# Reshaping a minibinder against an H(+)-transporting two-sector ATPase

The starting design is an 89-residue minibinder that lays two helices across a mostly helical surface of its target, an H(+)-transporting two-sector ATPase.

Target sequence, possibly a single domain: MLQPRIVGEEHYETAQRVEQTSQRYKELRDIIVILGLDELSEEDRLTVARARKIERFLSQPFFVAEVFTGSPGKYVGLIETIRGFQLILSGELDGLPEQAFYLVGNINEATVKAMNLDVESKLKK

Starting binder: DEEEEEEDEEEIERLERRIAMLQMFQELLSDYIADVERRPPPDEDDEEAKRATIEAAKAIYKLVEVLREDLKEDLRRARRRRARRRRRR

The predicted pose of the binder on its target:
Amino acid sequence: MLQPRIVGEEHYETAQRVEQTSQRYKELRDIIVILGLDELSEEDRLTVARARKIERFLSQPFFVAEVFTGSPGKYVGLIETIRGFQLILSGELDGLPEQAFYLVGNINEATVKAMNLDVESKLKK
Amino acid sequence: DEEEEEEDEEEIERLERRIAMLQMFQELLSDYIADVERRPPPDEDDEEAKRATIEAAKAIYKLVEVLREDLKEDLRRARRRRARRRRRR
Repeated sequence: MLQPRIVGEEHYETAQRVEQTSQRYKELRDIIVILGLDELSEEDRLTVARARKIERFLSQPFFVAEVFTGSPGKYVGLIETIRGFQLILSGELDGLPEQAFYLVGNINEATVKAMNLDVESKLKK
Repeated sequence: DEEEEEEDEEEIERLERRIAMLQMFQELLSDYIADVERRPPPDEDDEEAKRATIEAAKAIYKLVEVLREDLKEDLRRARRRRARRRRRR
């Protein structure tokens, strides 16, 4: 477990990134409806891609709720999810395909899943 | 045809599940925020970490709400497509 001060700094940083992403995504949503994705800058396309990864990461089946309700770490899964948001929003995971975020319980599993997909592609060749 | 109707039903079911999962996550966040707010911090550094945690959770709640509303609009579109196809048959 990280020290409380270090966790607090990461959470403030996460809150800032989430608020910025939420505000920008709302603006971009309206633009996409009118003009389409092709009119977005690279930075704005990354914002949309990051929001889509977050949505896929959170849209998992019931096992996420079971992880969060476990005792004594009832919220351990939630804390790890917040950490994953920071990684997604910072751009560190922009190289992962959106499919890597489906049906994973935490962000580390998405990274492993993306690596396994890449290895499988090479082996089939 | 039957393939198109099956595709509509699968799309609608996937959207419904995604919306439900986002809503469940928001409910868990609300419970978490309430629990953290009730906890006394052991010291001043912990109080600052507590406030940061609450702010992060609230910001995430709002982002998920935006994403959920997008999915609801997609669901409305998918349901309208299904209704149009059913009337033509």

The binder's first helix covers target Leu58, Phe68, Tyr75 and Leu78. Its second runs from target Pro4, past nonpolar Val18, Ile82 and Phe85, to Tyr25 and Arg29.

All structures and outcomes here come from computation, not from laboratory measurement. Each step makes one swap in the best design so far, and the swap is carried forward only where stated.

## Step 1

Binder Leu67 rests against target Tyr25 and Glu55. What does shortening it with p.Leu67Val do?

Prediction: The swap is computed to be unfavorable. No reliable binding pose emerges, perhaps because valine cannot reach as far across the interface.

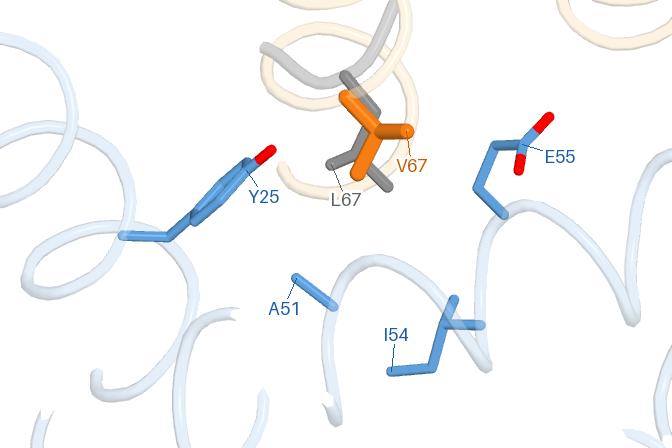
The p.Leu67Val swap, old side chain gray and new orange, with target Tyr25, Ala51, Ile54 and Glu55 in blue. The close-ups each come from a single predicted structure, whose polar contacts are dashed; a bond that most other predictions lack is treated as absent in the text.

## Step 2

Binder Lys62 only grazes target Ser22. What happens when p.Lys62Leu removes its charge?

Prediction: The design is predicted to bind more weakly. Its placement becomes uncertain, which lysine's faint contact does not explain.

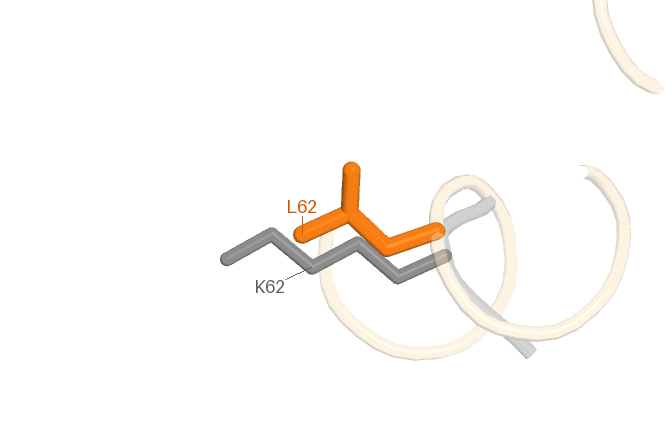
The p.Lys62Leu variant laid onto the earlier pose, with no target residue near enough to draw.

## Step 3

Binder Ile60 sits on target Val18, Ile82 and Phe85. How does the unbranched chain of p.Ile60Met fare?

Prediction: It is predicted to stabilize the complex greatly, and is kept. Methionine touches the same residues, so its length and flexibility probably fit this nonpolar patch better.

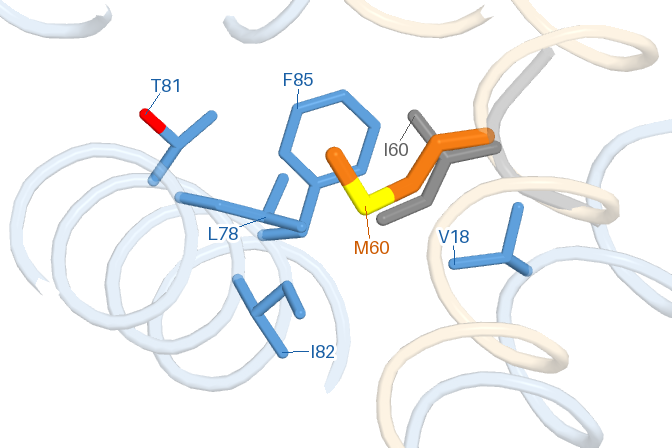
Target Val18, Ile82 and Phe85 around p.Ile60Met.

## Step 4

Nearby, binder Leu63 contacts target Val18 and Ser22. What does methionine do here, in p.Leu63Met?

Prediction: The result is computed to be strongly unfavorable. Met63 retains target Ser22 but trades Val18 for Ile54 and Phe85. Contacts along the binder's first helix also shift, suggesting that the whole binder is seated differently.

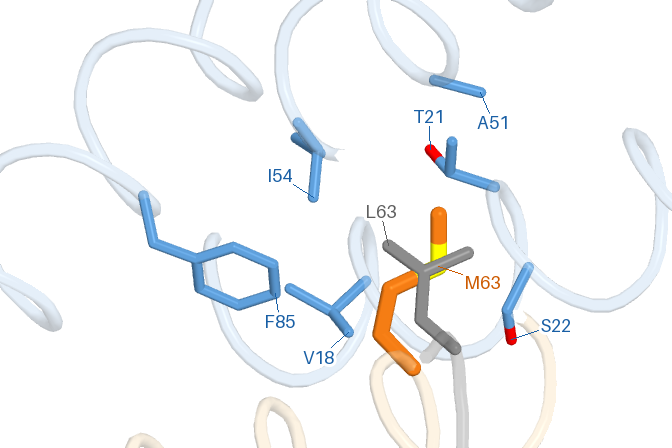
The p.Leu63Met swap among target Val18, Ser22, Ile54 and Phe85.

## Step 5

Binder Leu71 leans on target Glu55. How is the aromatic ring of p.Leu71Tyr received?

Prediction: Much weaker binding is predicted, with no dependable pose. The rigid ring may fit poorly where leucine lay.

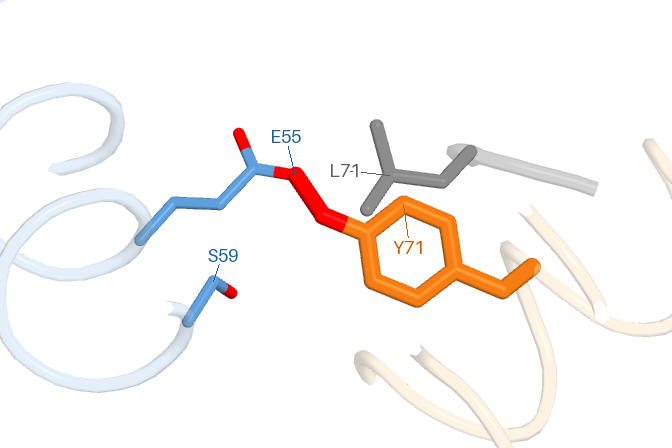
The p.Leu71Tyr swap beside target Glu55 and Ser59.

## Step 6

Binder Val66 nestles against target Tyr25 and Lys26. What follows from enlarging it with p.Val66Tyr?

Prediction: This is predicted to destabilize the complex severely. The binder cannot be placed with confidence, possibly because tyrosine crowds the target helix.

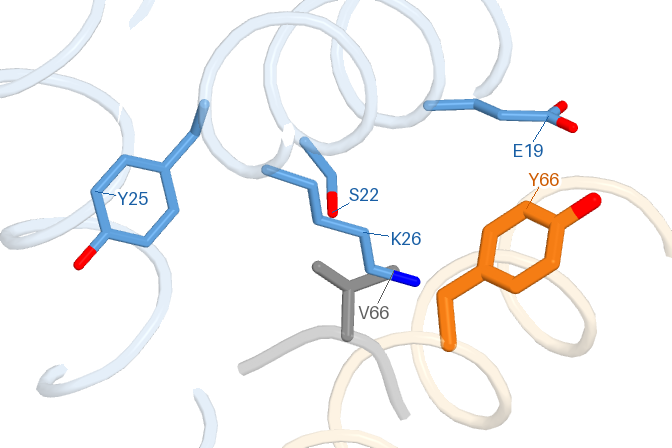
Target Glu19, Ser22, Tyr25 and Lys26 around p.Val66Tyr.

## Step 7

Binder Leu22 meets target Leu58. How does p.Leu22Phe, larger but still nonpolar, compare?

Prediction: It is computed to be highly unfavorable. Phe22 touches target Leu58 and Glu55, but binder Arg18, Leu67 and Leu71 lose their packing against target Ser59, Ala51 and Glu55, respectively. The ring seems to disturb its neighbors.

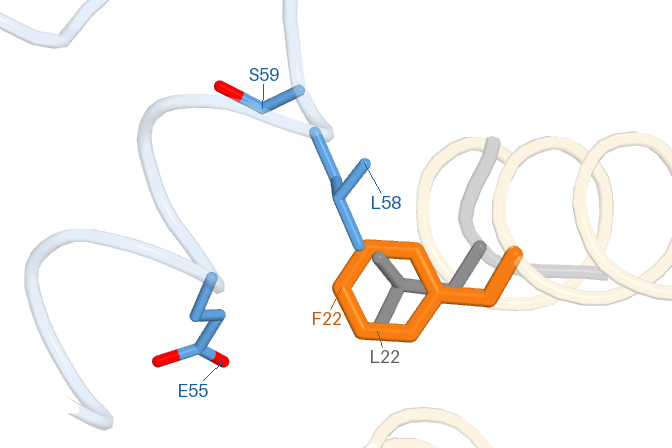
The p.Leu22Phe swap facing target Glu55, Leu58 and Ser59.

## Step 8

In the best design so far, binder Ala56 touches target Ile82. What does the extra bulk of p.Ala56Val bring?

Prediction: The variant is predicted to bind more weakly. Val56 meets target His11, Thr14 and Ala15 instead, while binder Met60 loses target Val18. Alanine probably lets the helices sit closer.

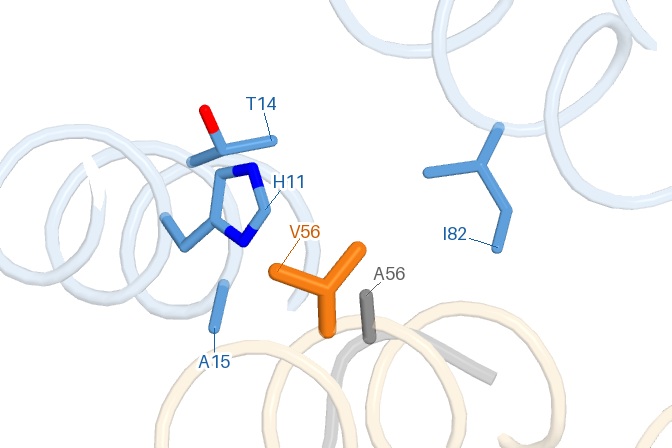
Target His11, Thr14, Ala15 and Ile82 around p.Ala56Val.

## Step 9

Binder Val66 still lies against target Tyr25 and Lys26. What if p.Val66Ala shrinks it?

Prediction: Shrinking it is computed to be very unfavorable, and leaves the pose unresolved. Since tyrosine also fares badly, this site appears to need valine's intermediate size.

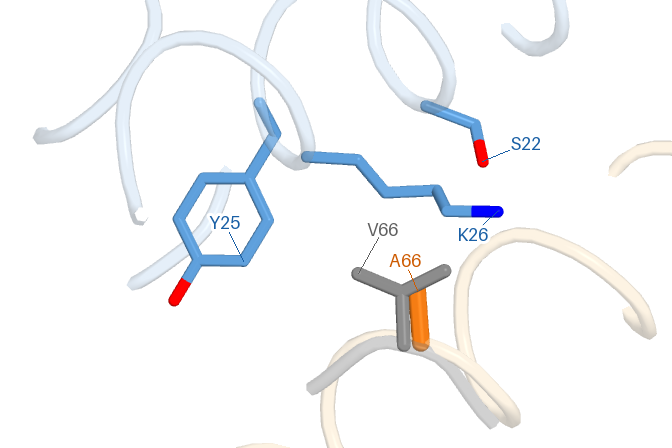
The p.Val66Ala swap near target Ser22, Tyr25 and Lys26.

## Step 10

Binder Leu71 has a charged partner, target Glu55. What comes of making it small and polar with p.Leu71Thr?

Prediction: The swap is predicted to destabilize the complex sharply. As with tyrosine, no trustworthy pose results. Leucine's shape may suit the nonpolar stem of the glutamate.

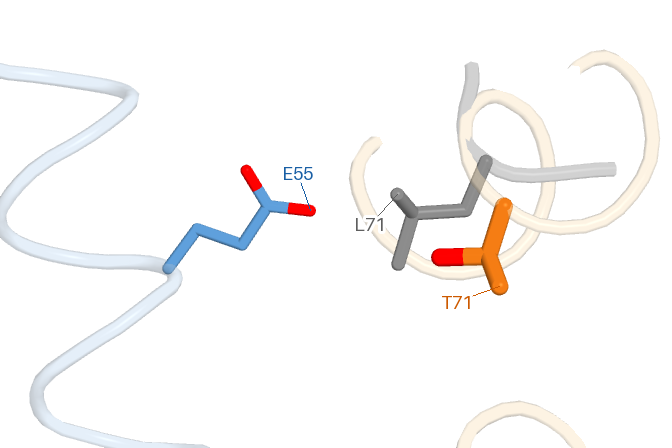
The p.Leu71Thr swap beside target Glu55.

## Step 11

Binder Leu22 contacts target Leu58. Does moving its branch point with p.Leu22Ile matter?

Prediction: The design is predicted to bind far more weakly. Ile22 loses target Leu58 and merely brushes Glu55 and Ser59, and new contacts elsewhere do not compensate. Together with phenylalanine, this suggests that being nonpolar is not enough without leucine's shape.

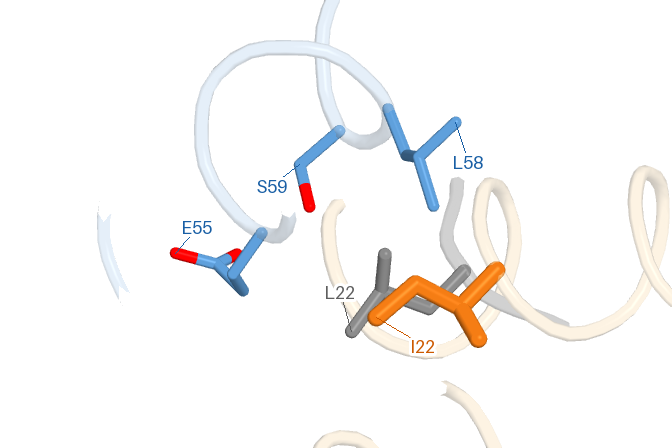
Target Glu55, Leu58 and Ser59 around p.Leu22Ile.

## Step 12

Binder Asp46 scarcely reaches target Pro4. What does the nonpolar replacement p.Asp46Leu change?

Prediction: Computed binding stays about the same. Leu46 settles against target Pro4 while binder Phe25 loses target Phe85, so gain and loss may cancel.

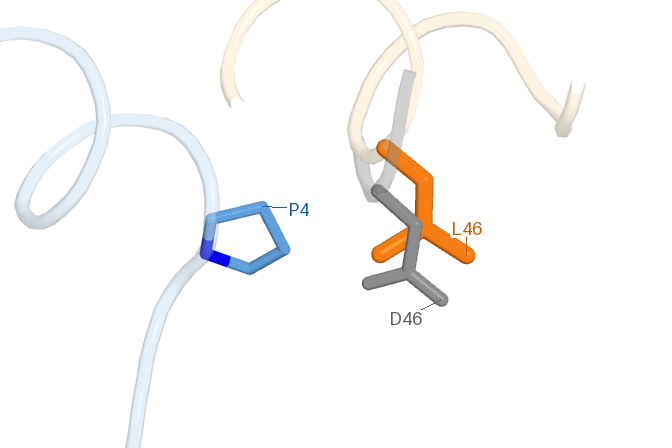
The p.Asp46Leu swap next to target Pro4.

## Step 13

Binder Arg51 makes only glancing contact with target Tyr12. What is the effect of neutralizing it with p.Arg51Gln?

Prediction: The effect is computed to be strongly unfavorable. Gln51 has no consistent target partner, but losing so faint a contact does not explain so large a drop.

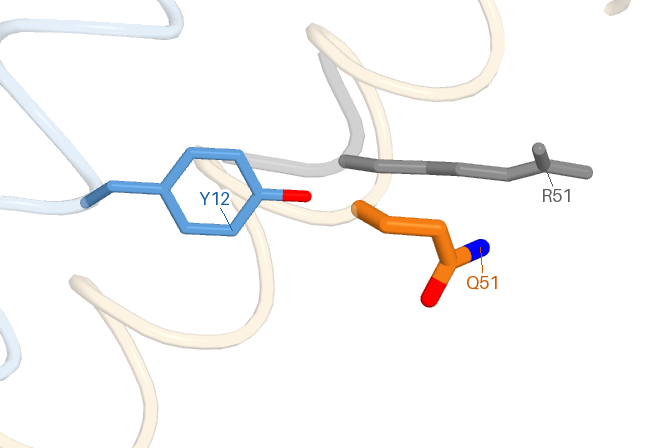
The p.Arg51Gln swap near target Tyr12.

## Step 14

Binder Asp70 hydrogen-bonds to target Tyr25 and forms a salt bridge with target Arg29. How does the uncharged p.Asp70Thr compare?

Prediction: Predicted stability is essentially unchanged. Thr70 loses both links but hydrogen-bonds to target Arg29, which also gains a backbone hydrogen bond with binder Val66. The new bonds plausibly replace the old.

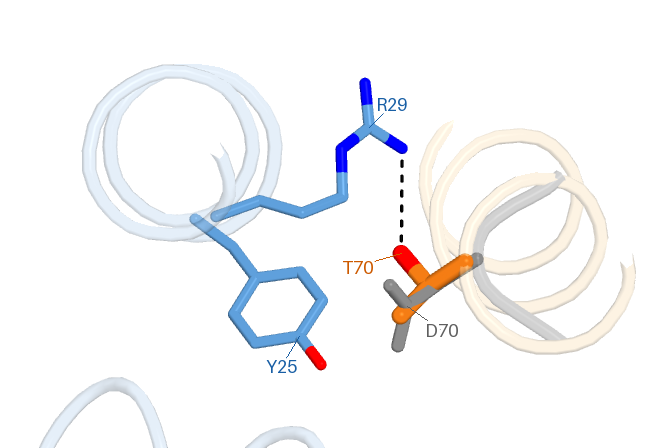
Target Tyr25 and Arg29 beside p.Asp70Thr.

## Step 15

Binder Glu48 just skims target Tyr12. What happens when p.Glu48Tyr puts a ring there?

Prediction: The design is predicted to bind more tightly and becomes the best design so far. Tyr48 spreads over target Arg5, Gly8, Glu9 and Tyr12, and binder Lys62 gains a salt bridge to target Glu19. Glycine, having no side chain, likely leaves room for the ring.

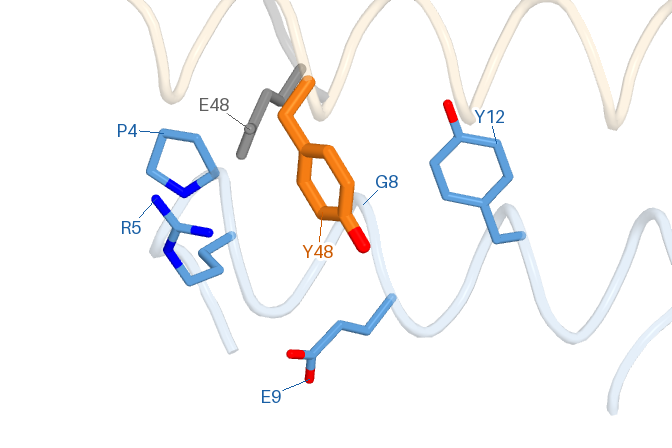
The p.Glu48Tyr swap with target Pro4, Arg5, Gly8, Glu9 and Tyr12.

## Step 16

Binder Leu29 now touches target Leu78 only lightly. What does the larger side chain of p.Leu29Phe do?

Prediction: The swap is computed to be roughly neutral. Phe29 rests on target Leu78 and Thr81, but binder Tyr32 loses target Tyr75 and binder Lys62 loses its salt bridge, perhaps offsetting the added packing.

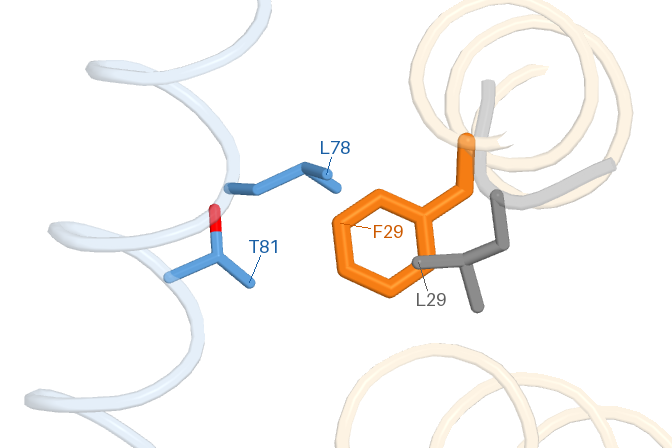
Target Leu78 and Thr81 beside p.Leu29Phe.

## Step 17

Binder Tyr32 lies on target Tyr75 and Leu78. What results when p.Tyr32Glu exchanges its ring for an acid?

Prediction: The exchange is computed to be favorable, and is kept. Glu32 lies against target Lys74 and Leu78 and hydrogen-bonds to the backbone of target Tyr75. Among other shifts, binder Phe25 gains target Phe68 and binder Arg39 gains target Tyr75. The hydrogen bond and lysine's nearby positive charge may explain the benefit.

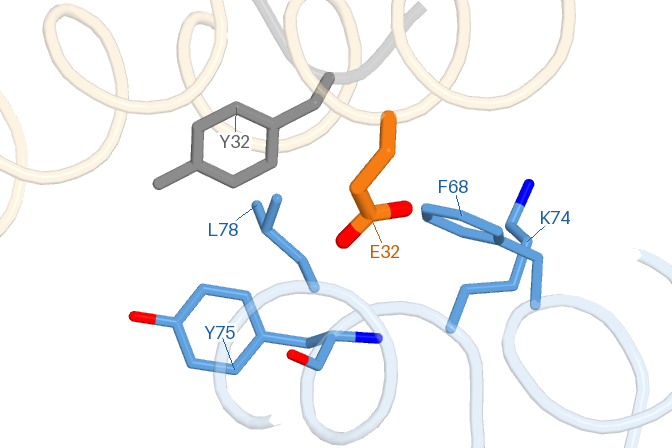
The p.Tyr32Glu swap with target Phe68, Lys74, Tyr75 and Leu78.

## What this target wants from a binder

The best design overall carries p.Tyr32Glu + p.Glu48Tyr + p.Ile60Met. It has a confidently modelled interface and is predicted to bind far more tightly than the start.

Final binder: DEEEEEEDEEEIERLERRIAMLQMFQELLSDEIADVERRPPPDEDDEYAKRATIEAAKAMYKLVEVLREDLKEDLRRARRRRARRRRRR

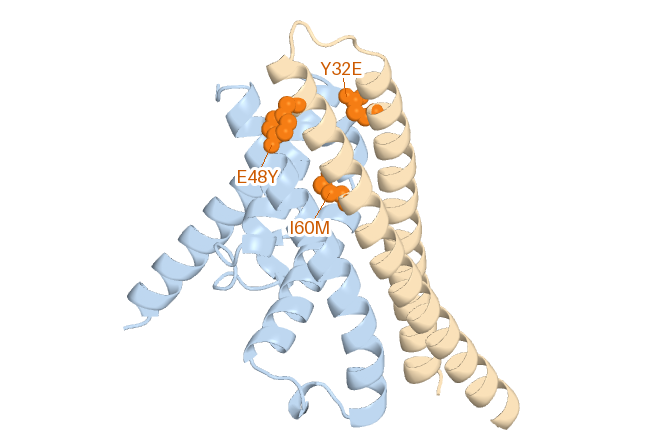
The final complex, target pale blue and binder pale orange, with side chains that differ from the start as orange spheres.

The predictions favor a closely fitted nonpolar core. Binder position 60 prefers flexible methionine against target Ile82 and Phe85. Leucine suits binder positions 22, 63, 67 and 71, valine suits 66, and little alanine suits 56. Binder Phe25 also sits among nonpolar target residues, though no swap tests it.

At the edges, the predictions favor tyrosine at binder position 48, over target Gly8 and Tyr12, and glutamate at binder position 32, beside target Lys74 and the Tyr75 backbone. Binder positions 29, 46 and 70 each tolerate the alternative tried.

The predictions argue against resizing or rebranching the core leucines, valine and alanine, even when that creates new contacts. They also favor retaining binder Arg51 and Lys62, which matter more than their sparse contacts suggest.